# A nanobody against a ribonuclease P protein

The target is the protein component of ribonuclease P, the enzyme that trims precursor tRNAs, from Candidatus Peregrinibacteria. The sequence used may cover just one domain.

Target sequence: MEGMSGCATLSSVMDISRLRGRKICSRVLMQGRVWKGKHMMIRWLSGAPRHPAADPKKVAVYVGVLASAKLDKSAVRRNRMRRRCREALRIELKERSVLPTLQLLLSPRSSSLTCDFTDILTDVRSFLSLHGLP

The binder is a nanobody of 115 residues. Both chains are numbered sequentially, without an antibody numbering scheme.

Starting binder sequence: EVQLVESGGGLVQAGESLRLSCAASGSKYEIYFMGWYRQPPGKQREGVAAITKYDTTQYAESVKGRFAISKANAKNTVYLQMNSLRPEDTAVYYCKVIDELDAYWGQGTQVTVSS

Here is the predicted structure of the unmutated complex.
């Protein structure tokens, strides 16, 4: 039942795993492409991390979110930026039945704290359309 | 406004050394990536050496053992020590910096290695 292990709960299987570890993140920083949106920047690579933290048969996207103290000194505000961007990504990925495997490092802009959430969704949609995901 | 200020290029003879520096003035954000690229005459731009915020480095195969990248975080500056230079190292060398906000390129500095 090979296809079914990745499809067993297809409507709820599209999952995001953490992109973790200095080596894995450095590879994305070193080799990833840059995509620039209104409220975030994304460094990205196709494929799974060399040492994935989750089962690659069940995970489409591996995500790290970088928000340094230089962006905003408040940890609460940084966490809100991270959550808003991660949630927008989760929502847009759930709308799709097929995804390529991606490694992403998201860098929220300060505007992601207070902007309309639909603008963050628009950024994510624009990024995903590069990968043929309408 | 972020500006990349490159220095250290010039004309040298084969076997000699040069040190390039690039300061990212005006950046208020965390710098994630700093690197050197080069464009030889009549060829496409190629990567030479890079360093990340985690101090992970990467080198083009053609320069391993001869070139060394380093950075001074307090100065937002990246360096390229180029030893045992060869005529094929002749190129315009460009600095690239990626901070939290954007990616930036320098204007380039000429390195010419005569035989």

The site on the target includes a helical stretch carrying Arg22, Ser26, Leu29 and Met30, strands carrying Lys36, Met41, Arg43, Leu66 and Ser107, and loops carrying Ser68, Lys70, Leu71 and Arg109. The binder approaches with its three variable loops, CDR1, CDR2 and CDR3.

Every structure and effect described here comes from computer prediction rather than measurement. Each variant adds one mutation to the parent, meaning the best design so far, and is compared with it.

## The strand face and the edge of CDR1

The short version for Ile98Ser, in CDR3, is that predicted binding is better. The isoleucine packs against the target's Arg43, whereas serine forms a hydrogen bond with it, and the backbone of the binder's Asp99 gains another to the same arginine. A small polar side chain plausibly suits this charged neighbor better than a branched hydrocarbon does. This variant becomes the parent.

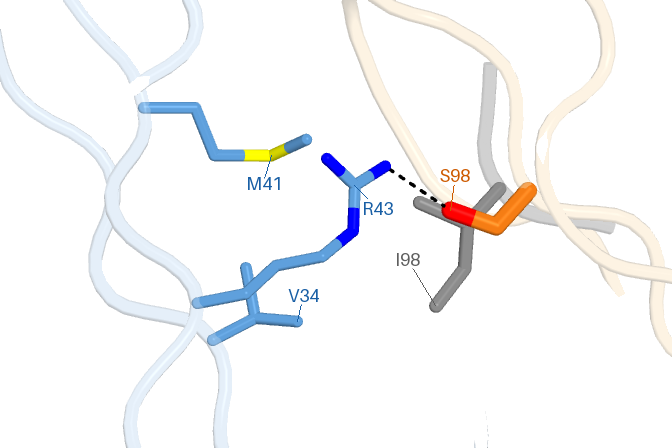
Ile98Ser beside the target's Val34, Met41 and Arg43, with the old side chain in gray, the new one in orange and target residues in blue. These views use one predicted model apiece and draw its polar contacts as dashes; the discussion ignores those that don't recur across predictions.

Lys28Tyr, in CDR1, yields a binder predicted to grip the target far less firmly than the parent does. Lysine and tyrosine both only graze the target's Lys70, and the one new contact is distant, between the binder's Thr56 and the target's Met30. The contacts do not explain the loss. Lys28 stays.

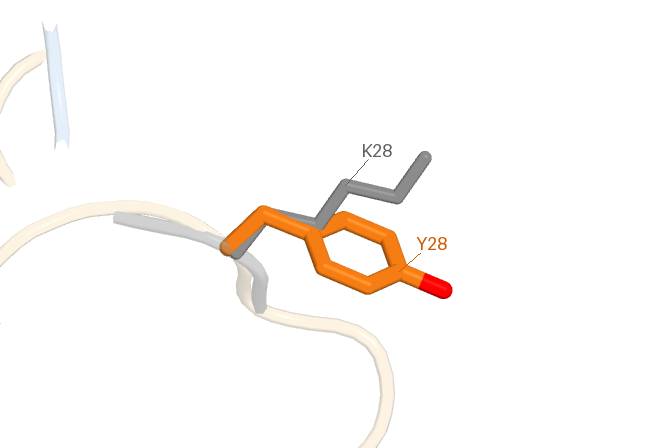
Lys28Tyr, with no target residue near enough to be drawn.

## CDR2 beside the helix

Following Ala50Ser, predicted binding is essentially unaltered. Serine rests against the target's Met30 just as alanine does. There appears to be room for a hydroxyl, but it finds no hydrogen-bond partner on the target. The parent keeps Ala50.

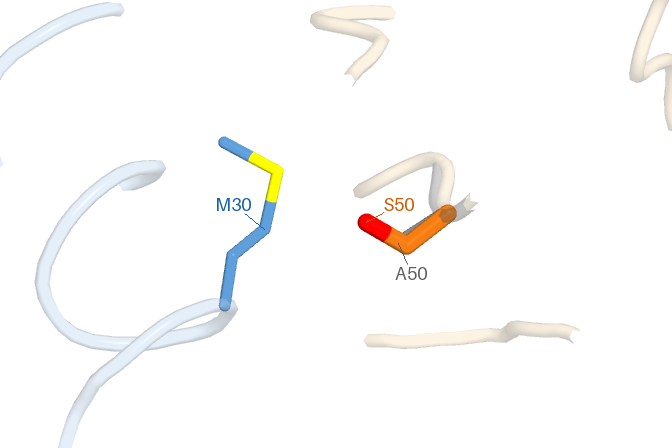
Ala50Ser next to the target's Met30.

Modelled binding with Thr57Lys holds. The threonine only brushes the target's Met30, and lysine makes no lasting contact, while the binder's Tyr54 picks up packing against the target's Cys25. Position 57 seems peripheral enough to accept a long, charged side chain. The mutation is not carried forward.

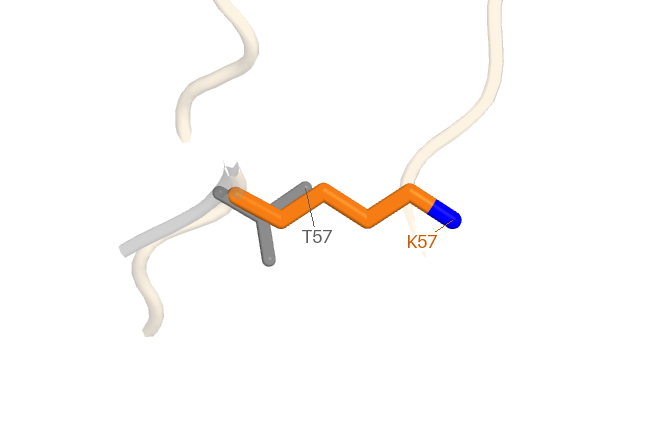
Thr57Lys, with no target residue within drawing range.

## CDR3 at the strands, CDR2 at the helix

For Asp99Lys, in CDR3, the predicted result is much worse binding. The parent's aspartate bonds to the target's Arg43 through its backbone, but the variant cannot be placed on the target with confidence. Lysine has the same backbone atoms, so that bond alone does not account for the result. Reversing the charge near an arginine may contribute, as may a change in loop shape. Asp99 stays.

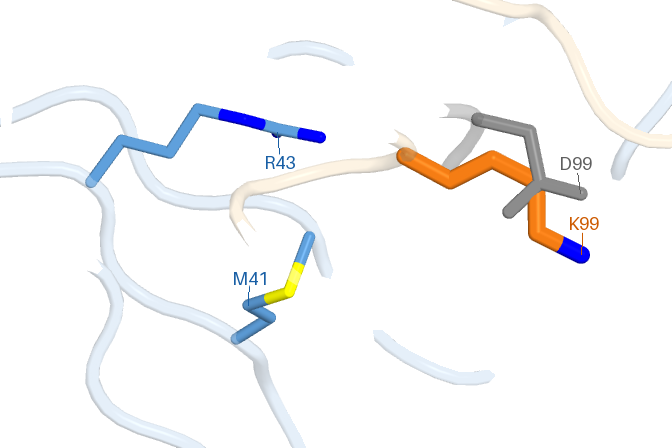
Asp99Lys laid onto the parent's pose, near the target's Met41 and Arg43.

Ala50Asp gives a binder expected to hold the target far less firmly. Alanine's packing against the target's Met30 gives way to an uncertain binding arrangement. Since serine is tolerated here, the likely problem is aspartate's charge or extra size: a carboxylate pressed against methionine would give up water without gaining a partner. The parent is unchanged.

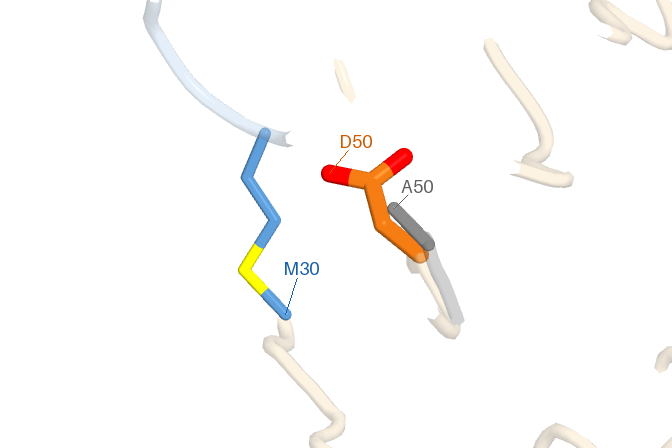
Ala50Asp beside the target's Met30.

After Asp102Thr, in CDR3, computed binding is about the same. Aspartate packs against the target's Lys36 and forms a salt bridge with it, while threonine merely skims the target's Met41. Elsewhere, the binder's Glu100 gains a backbone hydrogen bond to the target's Arg43, and the binder's Leu101 trades a backbone bond to the target's Arg109 for packing on Ser107. The salt bridge from the binder's Glu30 to the target's Lys70 also goes. Either the gains offset the losses or these bridges contribute little. Asp102 is retained.

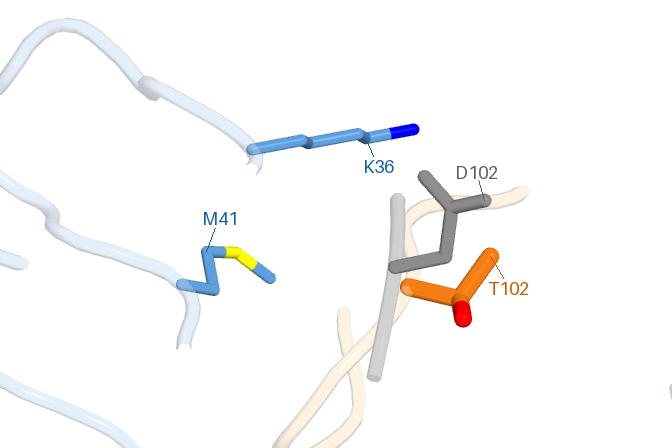
Asp102Thr with the target's Lys36 and Met41.

With Thr52Asn, in CDR2, predicted binding worsens sharply. Threonine does two jobs, hydrogen-bonding to the target's Ser26 and packing against Ser26, Leu29 and Met30. With asparagine, no reliable complex emerges. Its amide can form hydrogen bonds, but it reaches farther and lacks threonine's methyl group, so it probably fits this partly nonpolar spot poorly. Thr52 stays.

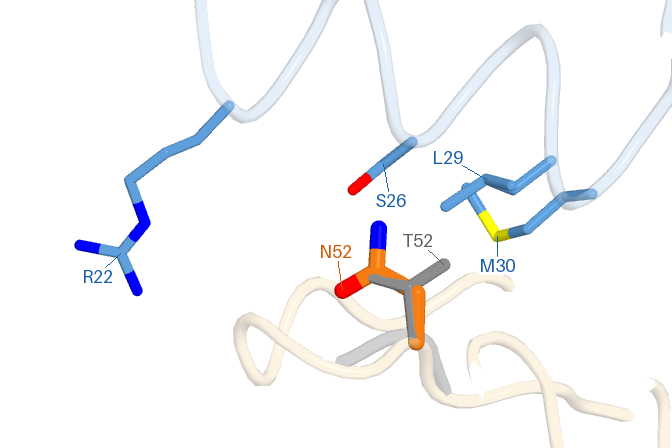
Thr52Asn overlaid on the parent's pose, with the target's Arg22, Ser26, Leu29 and Met30.

## Along the helix face

In brief, the variant with Phe33Ser, in CDR1, is predicted to bind better. Phenylalanine packs on the target's Met30, whereas serine only lightly touches Leu29. The binder's Glu100 gains a backbone bond to the target's Arg43, and the binder's Leu101 packs on the target's Ser107 while losing its backbone bond to Arg109. The bridge between the binder's Glu30 and the target's Lys70 disappears.

Removing the ring may let the binder settle more comfortably. However, the same distant changes accompany Asp102Thr without a predicted benefit, so they cannot be the whole explanation. This variant, carrying Ser33 and Ser98, becomes the parent.

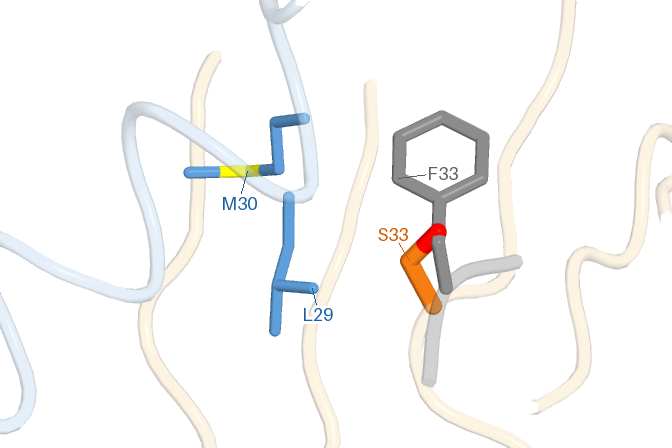
Phe33Ser facing the target's Leu29 and Met30.

Thr56Ala, in CDR2, produces a binder modelled to grip about as firmly as its parent. Threonine packs against and hydrogen-bonds to the target's Ser26, while alanine just grazes Ser26 and Met30. That bond seems dispensable, perhaps because the binder's Thr52 also engages Ser26. The parent keeps Thr56.

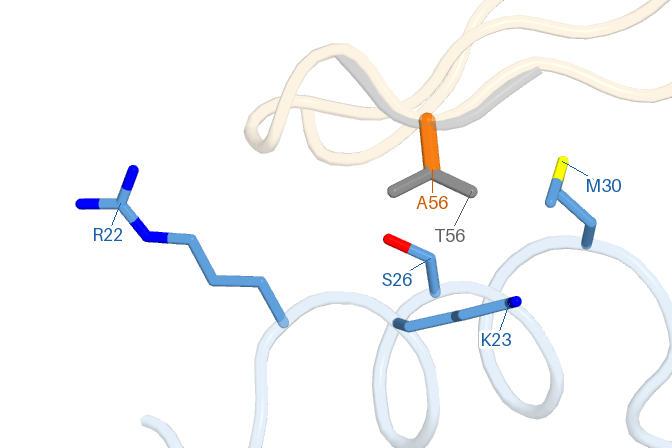
Thr56Ala near the target's Arg22, Lys23, Ser26 and Met30.

Following Tyr54Arg, also in CDR2, predicted binding is greatly reduced. Tyrosine packs against the target's Arg22 and Leu29. Arginine keeps only the Arg22 contact, putting two positive charges close together. The binder's Thr52 and Thr56 both lose their bonds to the target's Ser26, and Thr52 also leaves Leu29.

There are gains: the binder's Ser33 bonds to the backbone of the target's Leu29 and packs on Met30, and the binder's Glu30 regains its bridge to the target's Lys70. Repulsion and the missing ring probably outweigh these by unseating CDR2. Tyr54 stays.

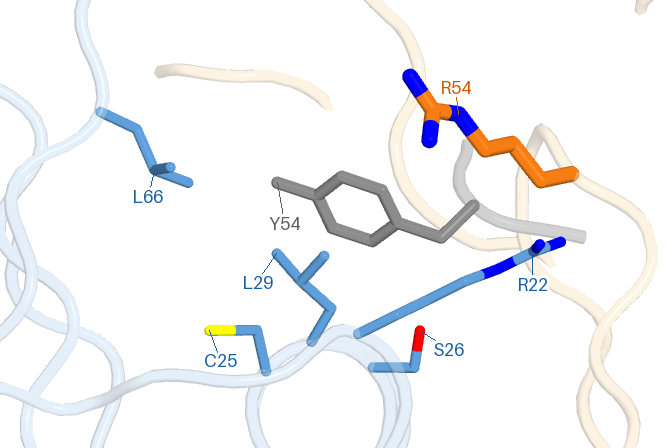
Tyr54Arg among the target's Arg22, Cys25, Ser26, Leu29 and Leu66.

## Around Ser68 and the helix

Computed binding with Glu100Lys, in CDR3, worsens greatly. The glutamate packs on the target's Ser68 and hydrogen-bonds to both its side chain and its backbone, while its own backbone bonds to the target's Arg43 and Ser107. The lysine variant has no dependable placement. Lysine's amine cannot accept hydrogen bonds as a carboxylate does, and it adds positive charge to a basic site, which together likely undo this network. Glu100 is kept.

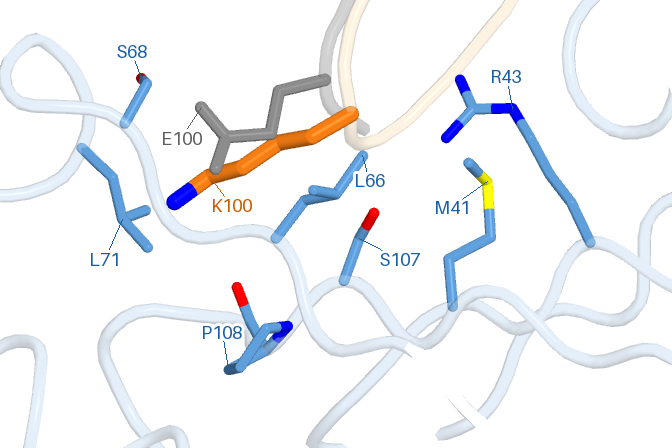
Glu100Lys superimposed on the parent's pose, with target residues including Arg43, Ser68 and Ser107.

The upshot of Ser33Gly, in CDR1, is that predicted binding is much weaker. Serine grazes the target's Leu29, and glycine instead grazes Met30. The binder's Thr52 loses its packing on the target's Leu29, and the binder's Glu100 loses its backbone bond to the target's Arg43. Smaller is therefore not always favored here. Serine may avoid phenylalanine's bulk while steadying a backbone that glycine leaves too flexible. Ser33 remains.

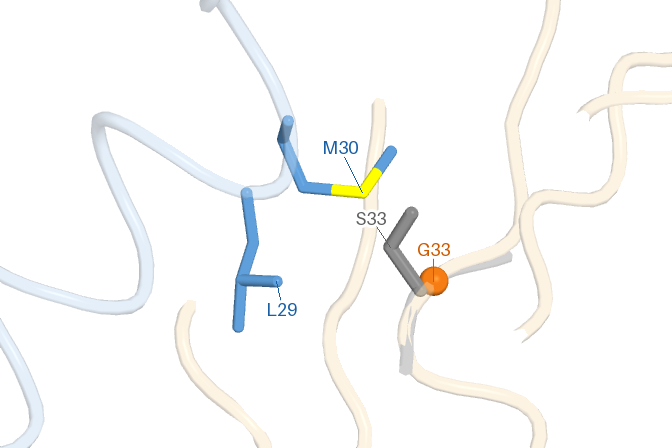
Ser33Gly opposite the target's Leu29 and Met30.

Tyr54Phe yields a binder predicted to hold the target about as firmly as the parent. Both rings pack against the target's Arg22 and Leu29. Taken with the arginine variant, this suggests that an uncharged ring is what matters and the hydroxyl is optional. The parent retains Tyr54.

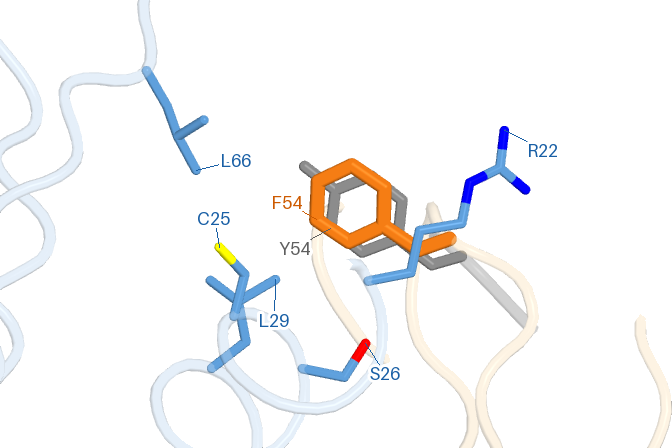
Tyr54Phe among the target's Arg22, Cys25, Ser26, Leu29 and Leu66.

## Near Arg43 and Leu71

After Asp99Gln, in CDR3, expected binding falls steeply. The parent has a backbone bond from this position to the target's Arg43, but the variant finds no convincing pose. Glutamine is neutral, so repulsion cannot explain both this result and the lysine one. Aspartate's short length or negative charge may help shape the loop, though the contacts do not show how. Asp99 stays.

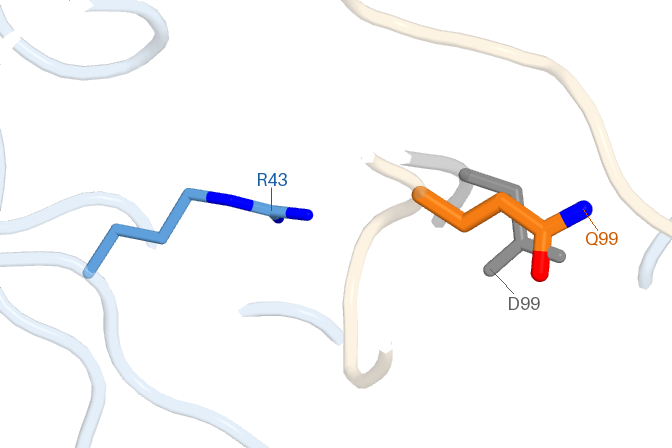
Asp99Gln laid onto the parent's pose, beside the target's Arg43.

With Tyr29Trp, in CDR1, modelled binding worsens severely. The binder's tyrosine packs on the target's Leu71, while the tryptophan variant cannot be positioned with any certainty. Both residues are aromatic, so the larger double ring may simply not fit against this loop. The parent keeps Tyr29.

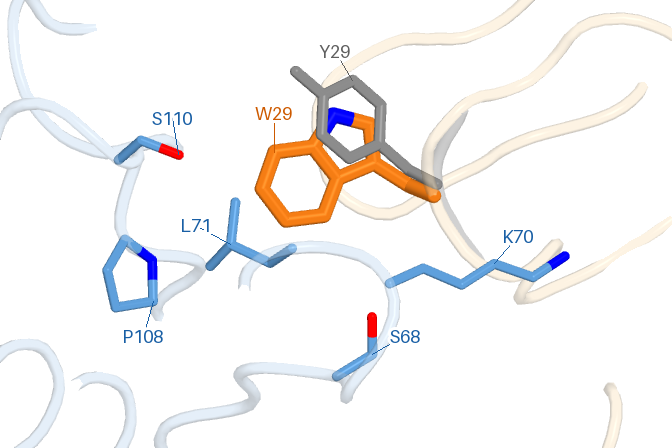
Tyr29Trp overlaid on the parent's pose, with target residues including Ser68, Lys70 and Leu71.

## What this target wants from a binder

The best design overall carries Phe33Ser and Ile98Ser. It is predicted to bind far better than the starting nanobody, with a confidently modelled interface.

Final binder sequence: EVQLVESGGGLVQAGESLRLSCAASGSKYEIYSMGWYRQPPGKQREGVAAITKYDTTQYAESVKGRFAISKANAKNTVYLQMNSLRPEDTAVYYCKVSDELDAYWGQGTQVTVSS

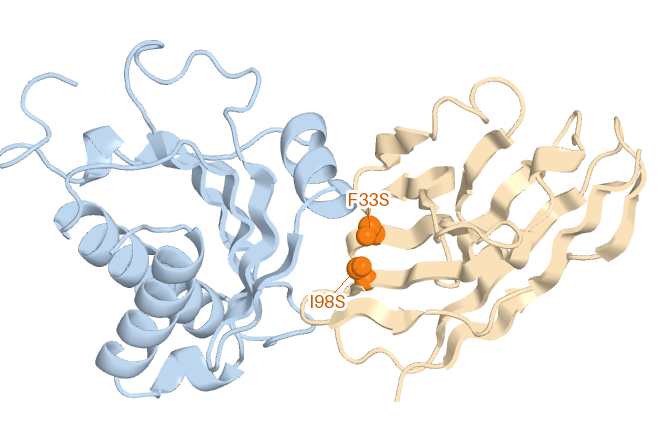
The whole final complex, with the target in pale blue, the binder in pale orange and the mutated side chains as orange spheres.

Against the target's helix, the predictions favor a binder with a small, uncharged residue at 50, threonine at 52 for its combined hydrogen bonding and packing, and tyrosine or phenylalanine at 54. The binder's Tyr32 and Gln58 also contact this face but are untested. At binder position 33, serine is preferred to both phenylalanine and glycine.

Across the target's strands and loops, the predictions favor Asp99 and Glu100 in the binder, linking it to the target's Arg43, Ser68 and Ser107, and a tyrosine at binder position 29 against the target's Leu71. Serine is preferred to isoleucine at 98, although its own bond to the target's Arg43 is not evident in the final model. Binder positions 56, 57 and 102 each tolerate the one replacement tried.

The predictions argue against positive charge at binder positions 54, 99 and 100, and against glutamine at 99, aspartate at 50, asparagine at 52 and tryptophan at 29. They also favor keeping the binder's Lys28 over tyrosine, even though it scarcely reaches the target.